User: The target is F-box/WD repeat-containing protein sel-10 isoform X1, from Decapoda.

Target sequence: MPKLEFIKSASEDQKHSEDVEVVRAHGGKLYTGDDEGKVKYKKPSMLALVPKADVETLVLYNERVLTGADDGSVKVWDHELNLMHEFKAHNYAVTDILVVGNNIFTACADCTFSIWDANTFELKRGIEGHEESIRKIITDGKNVFAGDDKGEVRVYSLDGDFAKMYSMVEEVWGLHVEGSRLYTIRDRGLTITEAKGESNKFTVISSTSEGRAPLYVTSDTLAYLDRTGMMVLIHDNTPSSYQLKGQLKGHERIVTALSGMGTFMVSGGWDNKVKLWDVTSFQELGSSDVPGCANGLAVTEDKLVFAAGVGGYVCKLKIS

Starting minibinder: GIAEIKRKMDELDVPIAELEDLIVGQMNDEENASPEYFAGLFHNKRVKEREFYQYLAEYRAAL

Predicted starting complex, target first:
């Protein structure tokens, strides 16, 4: 019977963290700290604002783990969580990372994304055009799709050349593309559209006002959260159907990340747990404590699980 | 209490679903409605969703 085993966390000196803090002043003075989220200030009545280095996204690439954080930094780790490289991609949160071909795409809360060389980590391009924060950037192997808080999905070539835009929903928190079908999920609702050839036209083939991000889609499984955010709903991924098959119950707080491999699914959230599930029986197979809310999750083909999130942590688990 | 909060959330599900159906129906009709009409439908749905989120926050706090 499969189990989920915690292996290790990245070392404290290499995880995502900021040394310099800017805080609300007491009596008109500004207090700062330059230690792991620590704030030096005069008591009392002061509201301290500690710069966050929470990890927002985690993706896998060529035996590497890439993590993007709220301070605009990107770190590259091996599967033993040795830090291999780091760079400051943006001055604001890295909301998502996509690697395709020799290009690393970094989406940012400042409404832009950038393209970096995957071998040298040198900046190739900065892309503007979105009017609100970009939340998700994905590919179908031919194009790159970026969705924002205004509900626009903009489509680019793999080199960053703008091709077209869809305006189908009021916000985009998650995306999936499968052939000519585009899945857009938001705070409440999922819309699935079929593109009409090369035009900007589309047909809505399924829509629901229930469910919320995160979105996880495979050939067999369409998964997202119920309206409370604590339960994962498992549907088939059949265009004429999308029927509910089951529910994953067990998290005590909001679920913020989903990932999987084969019939295994992993979930994480504000209860500081990563849970392992069988998506065919809907049974919880294992649960492991992690240092904070998991905003990023990924599962390798050899059953390693990487989690990262609040507090800037990156950790490794294993499905055994 | 919690039962009343949950009942309020359930009541809001209906108009939200009706607005979603209307949006989809208009999108898939022979010709799409004007941008102003769609903006109005999305606005009305967002108003109901905001009310829902207020009750959801109360529900979570009561757990």
């Amino acid at each position: 019977m499969p189990k989920l085993e915690f292996i290790k966390s990245a070392s404290e000196d290499q995880k995502h963290s900021e040394d310099v803090e800017v805080v609300r002043a007491h009596g008109g003075k500004l207090y700062t700290g330059d230690d792991e989220g620590k704030v030096k200030y005069k008591k009392p009545s002061m509201l301290a604002l500690v710069p966050k280095a929470d990890v927002e996204t985690l993706v896998l690439y060529n035996e590497r783990v890439l993590t993007g954080a709220d301070d605009g930094s990107v770190k590259v780790w091996d599967h033993e969580l040795n830090l291999m490289h780091e760079f400051k991609a943006h001055n604001y949160a890295v909301t998502d990372i996509l690697v395709v071909g020799n290009n690393i795409f970094t989406a940012c809360a400042d409404c832009t994304f950038s393209i970096w060389d995957a071998n040298t980590f040198e900046l190739k391009r900065g892309i503007e055009g979105h009017e609100e924060s970009i939340r998700k950037i994905i590919t179908d192997g031919k194009n790159v799709f970026a969705g924002d808080d205004k509900g626009e999905v903009r489509v680019y070539s793999l080199d960053g050349d703008f091709a077209k835009m869809y305006s189908m929903v009021e916000e985009v928190w998650g995306l999936h593309v499968e052939g000519s079908r585009l899945y857009t999920i938001r705070d409440r609702g999922l819309t699935i559209t079929e593109a009409k050839g090369e035009s900007n036209k589309f047909t809505v083939i399924s829509s629901t006002s229930e469910g919320r991000a995160p979105l996880y889609v495979t050939s067999d499984t369409l998964a997202y959260l119920d309206r409370t955010g604590m339960m994962v709903l498992i549907h088939d991924n059949t265009p004429s159907s999308y029927q509910l098959k089951g529910q994953l119950k067990g998290h005590e707080r909001i679920v913020t990340a989903l990932s999987g491999m084969g019939t295994f699914m992993v979930s994480g959230g504000w209860d500081n747990k990563v849970k392992l599930w069988d998506v065919t029986s809907f049974q919880e197979l294992g649960s492991s404590d992690v240092p904070g809310c998991a905003n990023g999750l990924a599962v390798t083909e050899d059953k390693l699980v990487f989690a990262a999130g609040v507090g800037g942590y990156v950790c490794k688990l294993k499905i055994s | 209490g919690i039962a009343e909060i949950k009942r309020k959330m359930d009541e809001l599900d209906v108009p939200i679903a009706e607005l979603e159906d209307l949006i989809v129906g208009q999108m898939n009709d022979e010709e799409n409605a004007s941008p102003e009409y769609f903006a109005g439908l999305f606005h009305n749905k967002r108003v109901k969703e905001r009310e829902f989120y207020q009750y959801l926050a109360e529900y979570r706090a009561a757990l």

Reply: All structures and binding effects here are computed predictions, so experiments might show something different.

User: The first step is L56Y, in the binder's second helix. What happens?

Reply: L56 rests against the target's T228. Replacing it with tyrosine is predicted to impair binding, and the variant has no reliable placement on the target. The larger ring may fit poorly where leucine sits, though there are no new contacts to check that against. The starting sequence remains the working design.

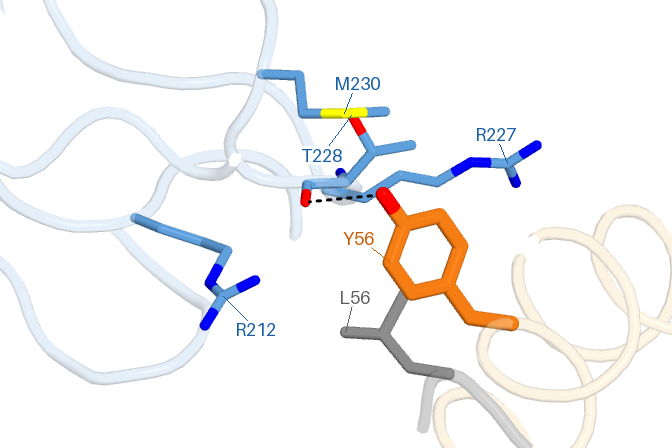
L56Y is shown near target residues R212, R227, T228 and M230, with the old side chain gray, the new one orange and the target's residues blue. Each close-up shows one of several predicted models, with close polar atoms joined by dashes; only those that persist from model to model count as bonds in the text.

User: What about M9W, in the first helix?

Reply: M9 lies against the target's R227. The change is predicted to be damaging and leaves the binder's position uncertain. Perhaps a rigid indole cannot adapt to the arginine as flexible methionine can. M9 stays.

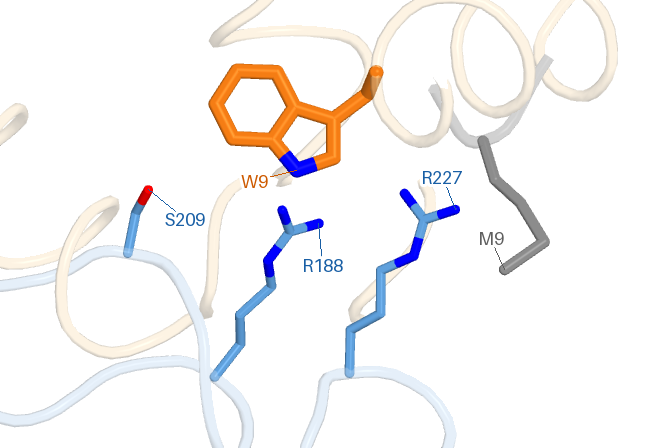
M9W is overlaid on the working design's pose beside target R188, S209 and R227.

User: How does K45N fare?

Reply: K45, on the second helix, forms a salt bridge with target E170 while sitting near the like charge of target R186. Asparagine is predicted to be deleterious and is not kept. No dependable complex emerges, but a short, neutral side chain cannot make that bridge, which probably matters more than relief from the repulsion.

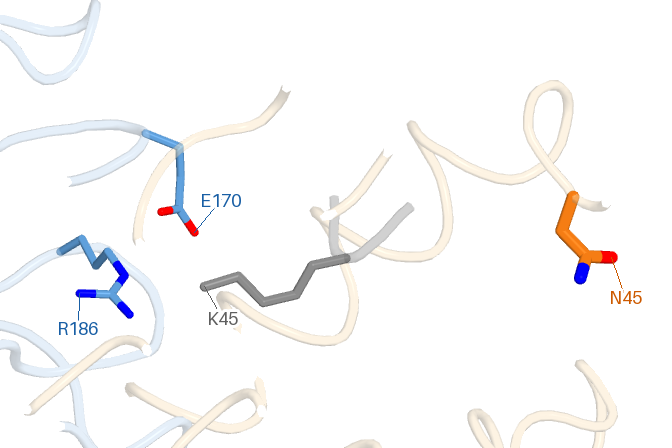
K45N is superimposed on the working design near target E170 and R186.

User: And E20R?

Reply: E20, on the first helix, pairs with the target's R186, hydrogen bonds to its S207, and touches both S207 and S209. Reversing the charge is predicted to impair binding, so the working design is unchanged. The bound arrangement is unresolved, but a positive charge facing R186 is a plausible cause.

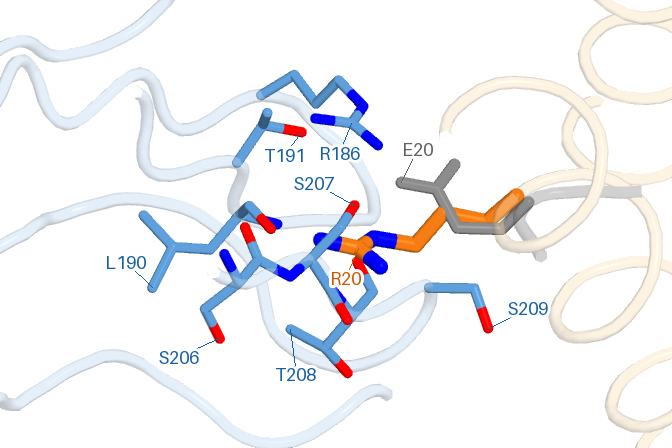
E20R is overlaid on the working design's pose near target R186, S207 and S209.

User: Suppose it comes with two other changes, as D10V/E20R/R60E?

Reply: Besides E20, this replaces D10, which forms a salt bridge from the first helix to target R227, and R60, near the end of the second helix. On the target, R60 touches I254, hydrogen bonds to the T228 backbone and lies close to positively charged R212. The combination is predicted to be damaging, gives no trustworthy pose and is dropped. Losing two salt bridges may contribute, but E20R is already unfavorable alone, so the other changes cannot be judged.

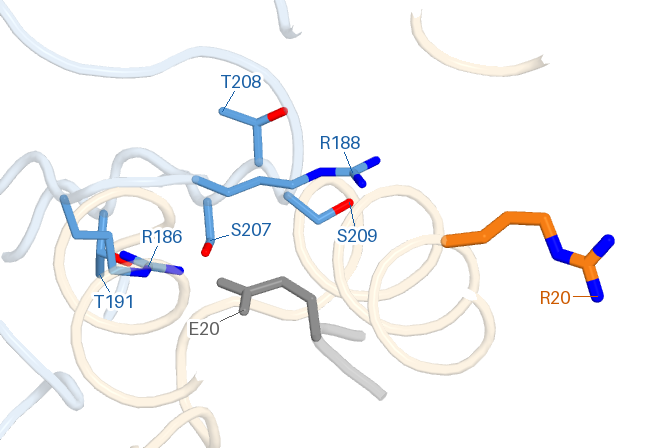
E20R from this combination is superimposed on the working design by target R186, R188 and S207.

User: What does D10W/E20L/M27V do?

Reply: D10 and E20 pair with target R227 and R186, respectively, while M27, further along the first helix, nestles against target M168 and V204. Together the changes are predicted to be deleterious, and none is kept. Where the variant would sit is unclear. It gives up two charged partners and shortens a hydrophobic side chain, any of which could be responsible.

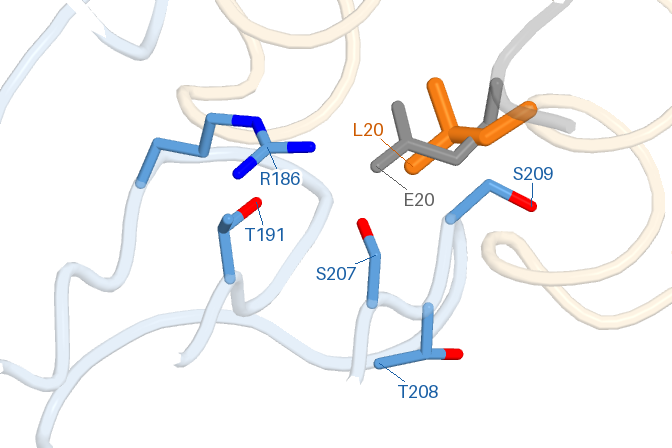
E20L is laid onto the working design's pose beside target R186, S207 and S209.

User: And D10S/E20I/F52A?

Reply: The same two acids are replaced, along with F52, whose ring reaches from the second helix to target R188 and R227. This set is predicted to impair binding and is also left behind. With no credible placement, I can only infer that losing the charge pairs, the aromatic surface or both is costly.

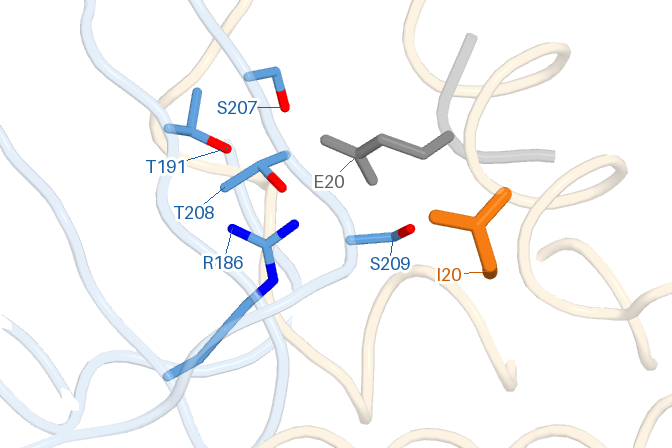
E20I is overlaid on the working design near target R186, S207 and S209.

User: What happens with E20H?

Reply: This again replaces the glutamate that contacts target R186, S207 and S209. Histidine is predicted to improve binding greatly, and E20H enters the working design.

H20 keeps the hydrogen bond to S207 and lies against S207, T208 and S209. Target R186 now forms a salt bridge with binder E49 instead. There are apparent costs too: binder K6 and R46 come near the like charges of target R227 and R186, respectively, and binder F52 loses contact with target R188. A compact polar ring probably suits this serine and threonine patch, offering both packing and hydrogen bonding without arginine's persistent positive charge.

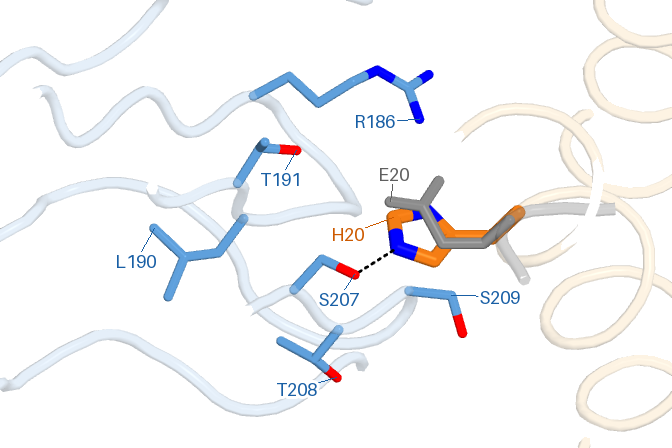
E20H is shown with target R186, S207, T208 and S209.

User: From that design, what does V24E do?

Reply: V24, one helical turn beyond H20, meets V204 on a target strand. Glutamate is predicted to be severely damaging, and the binder no longer settles into a clear position. Pressing a charge against a hydrophobic side chain likely costs hydration with little in return. V24 is retained.

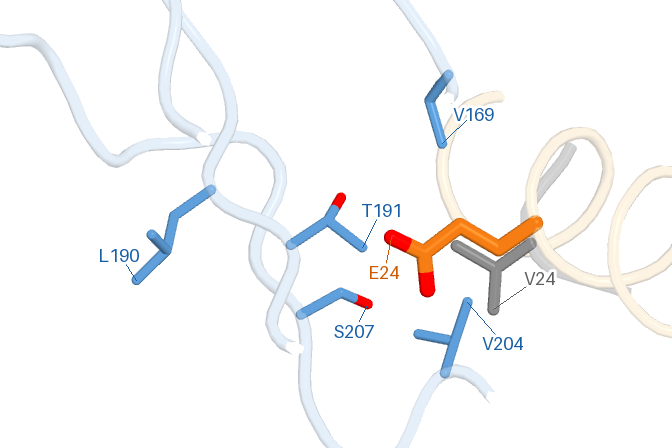
V24E is superimposed on the working design near target V169, L190 and V204.

User: How about I16R?

Reply: I16, also on the first helix, leans on the target's R188. The prediction is that arginine strongly impairs binding, so I16 stays. The complex is too uncertain to read contacts from, but swapping nonpolar packing for two neighboring positive charges is a reasonable explanation.

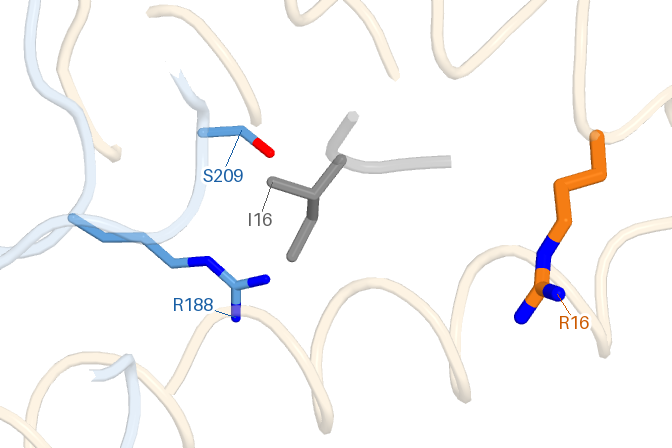
I16R is overlaid on the working design's pose beside target R188 and S209.

User: And K45Y?

Reply: K45 still bridges to target E170, close to target R186. Tyrosine is predicted to be highly deleterious, with no well-defined binding mode, and is not adopted. Both a small and a large neutral replacement fare poorly, suggesting that the positive charge is what counts.

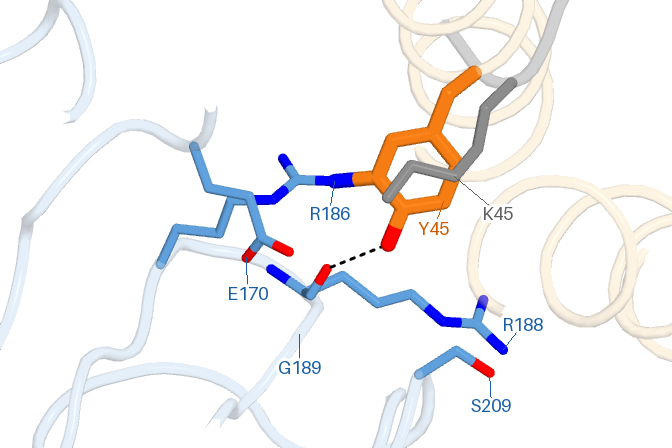
K45Y is shown with target E170, R186 and R188.

User: What about R60M?

Reply: In the working design, R60 touches the target's E36 and I254, forms a salt bridge with E36 and hydrogen bonds to the T228 backbone. Methionine is predicted to impair binding sharply and is not carried forward. It cannot reproduce those polar interactions, which may matter in this design, but without a reliable pose the cause stays open.

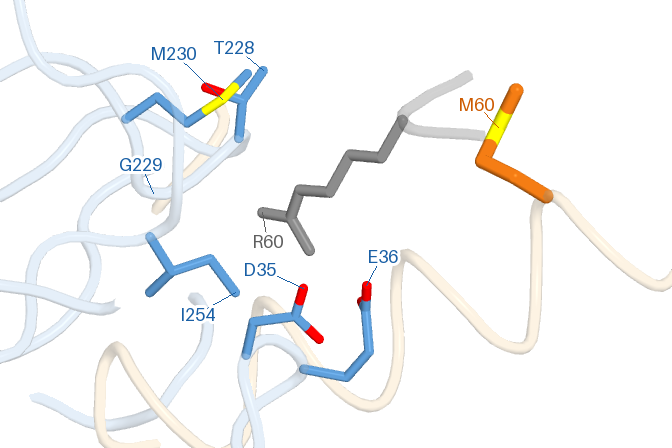
R60M is laid onto the working design near target E36, T228, M230 and I254.

User: How does F38L fare?

Reply: F38, on the second helix, makes no consistent contact with the target. Leucine is predicted to be advantageous and joins E20H in the working design. L38 touches target V169. Elsewhere, binder M9 gains a backbone hydrogen bond to target R227, while binder H20 loses its packing against target S207. The smaller, branched side chain may fit beside V169 more easily than the ring does.

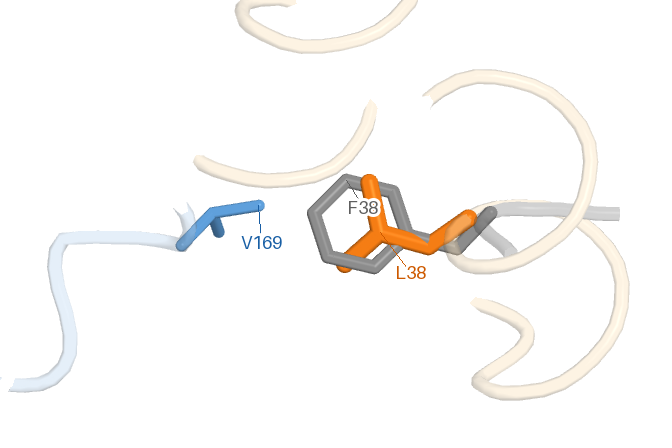
F38L is shown next to target V169.

User: And A17S?

Reply: A17, on the first helix, only grazes target S209. Serine is predicted to be deleterious, so alanine stays. S17 makes the same marginal contact, while binder R60 gains a hydrogen bond to the target's T228 backbone and binder M9 loses its backbone bond to target R227. These shifts do not clearly explain the result.

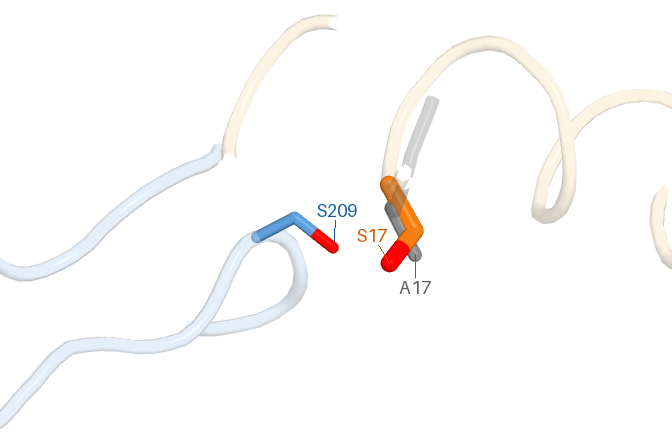
A17S is shown beside target S209.

User: What does F42V/Y53F/R60L do?

Reply: All three lie on the second helix. F42 rests on target E170, and Y53 touches target D187, hydrogen bonding to its side chain and backbone. R60 at this point forms salt bridges with the target's D34 and E36 and contacts its I254. The combination is predicted to be beneficial, and all three changes enter the working design.

V42 just brushes target V169 and E170, F53 stays against D187 without the hydrogen bonds, and L60 packs against target M230 and I254. Binder R46 gains a salt bridge to E170, while binder E30 loses contact with target K201. Leucine may suit the hydrophobic patch, and the smaller valine may give R46 room. No change is isolated, however, and the R60M result warns against assuming that a nonpolar residue at 60 is enough.

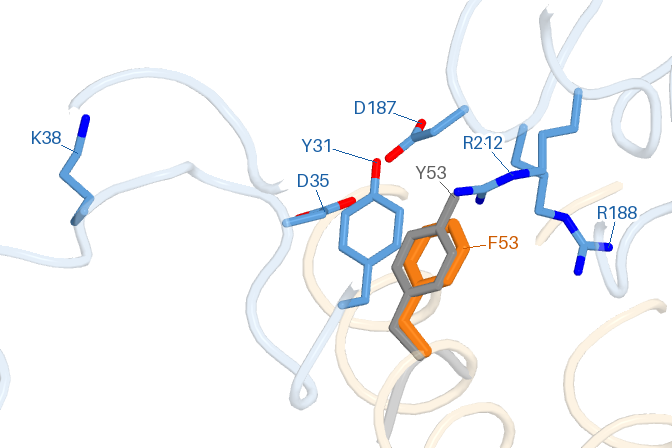
Y53F is shown with target D187, R188 and R212.

User: Which design comes out best overall, and what does this target want from a binder?

Reply: The best carries E20H/F38L/F42V/Y53F/R60L, a set predicted to improve binding greatly over the start, with a confidently modelled interface.

Final sequence: GIAEIKRKMDELDVPIAELHDLIVGQMNDEENASPEYLAGLVHNKRVKEREFFQYLAEYLAAL

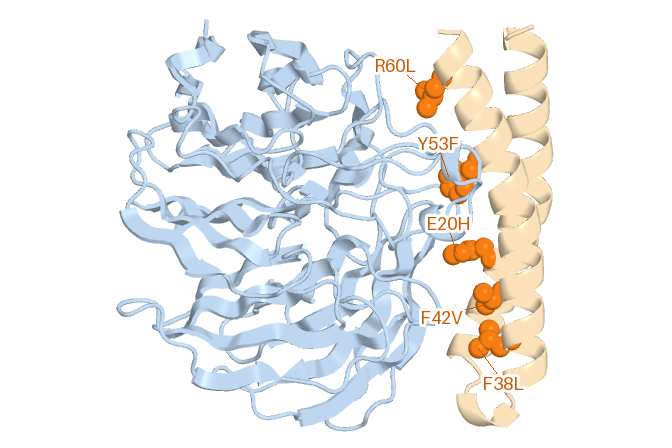
The whole final complex is shown with the target pale blue, the binder pale orange and the side chains that differ from the start as orange spheres.

The predictions favor a first helix whose chemistry shifts along its length. Acidic D10 and D13 pair with target R227, and D13 also with R188, although neither acid is changed alone. Nonpolar I16 rests on R188. Histidine at 20, the largest predicted gain, meets the target's S207 to S209 stretch. V24 and M27 then cover the hydrophobic surface around target V204, whose backbone hydrogen bonds to binder N28.

On the second helix, they favor leucine at 38 against target V169 and a set of complementary charges: binder K45 and R46 with target E170, R46 also with E171, and binder E49 with target R186. Beyond these, the binder's contacts are made by nonpolar side chains, with F52 on R188 and R227, F53 on D187, L56 on T228, and L60 and L63 on M230. V42, F53 and L60 are supported only as a group.

The predictions argue against a charge at 24, arginine at 16 or 20, neutral replacements for K45, bulky aromatics at 9 or 56, serine at 17 and methionine alone at 60.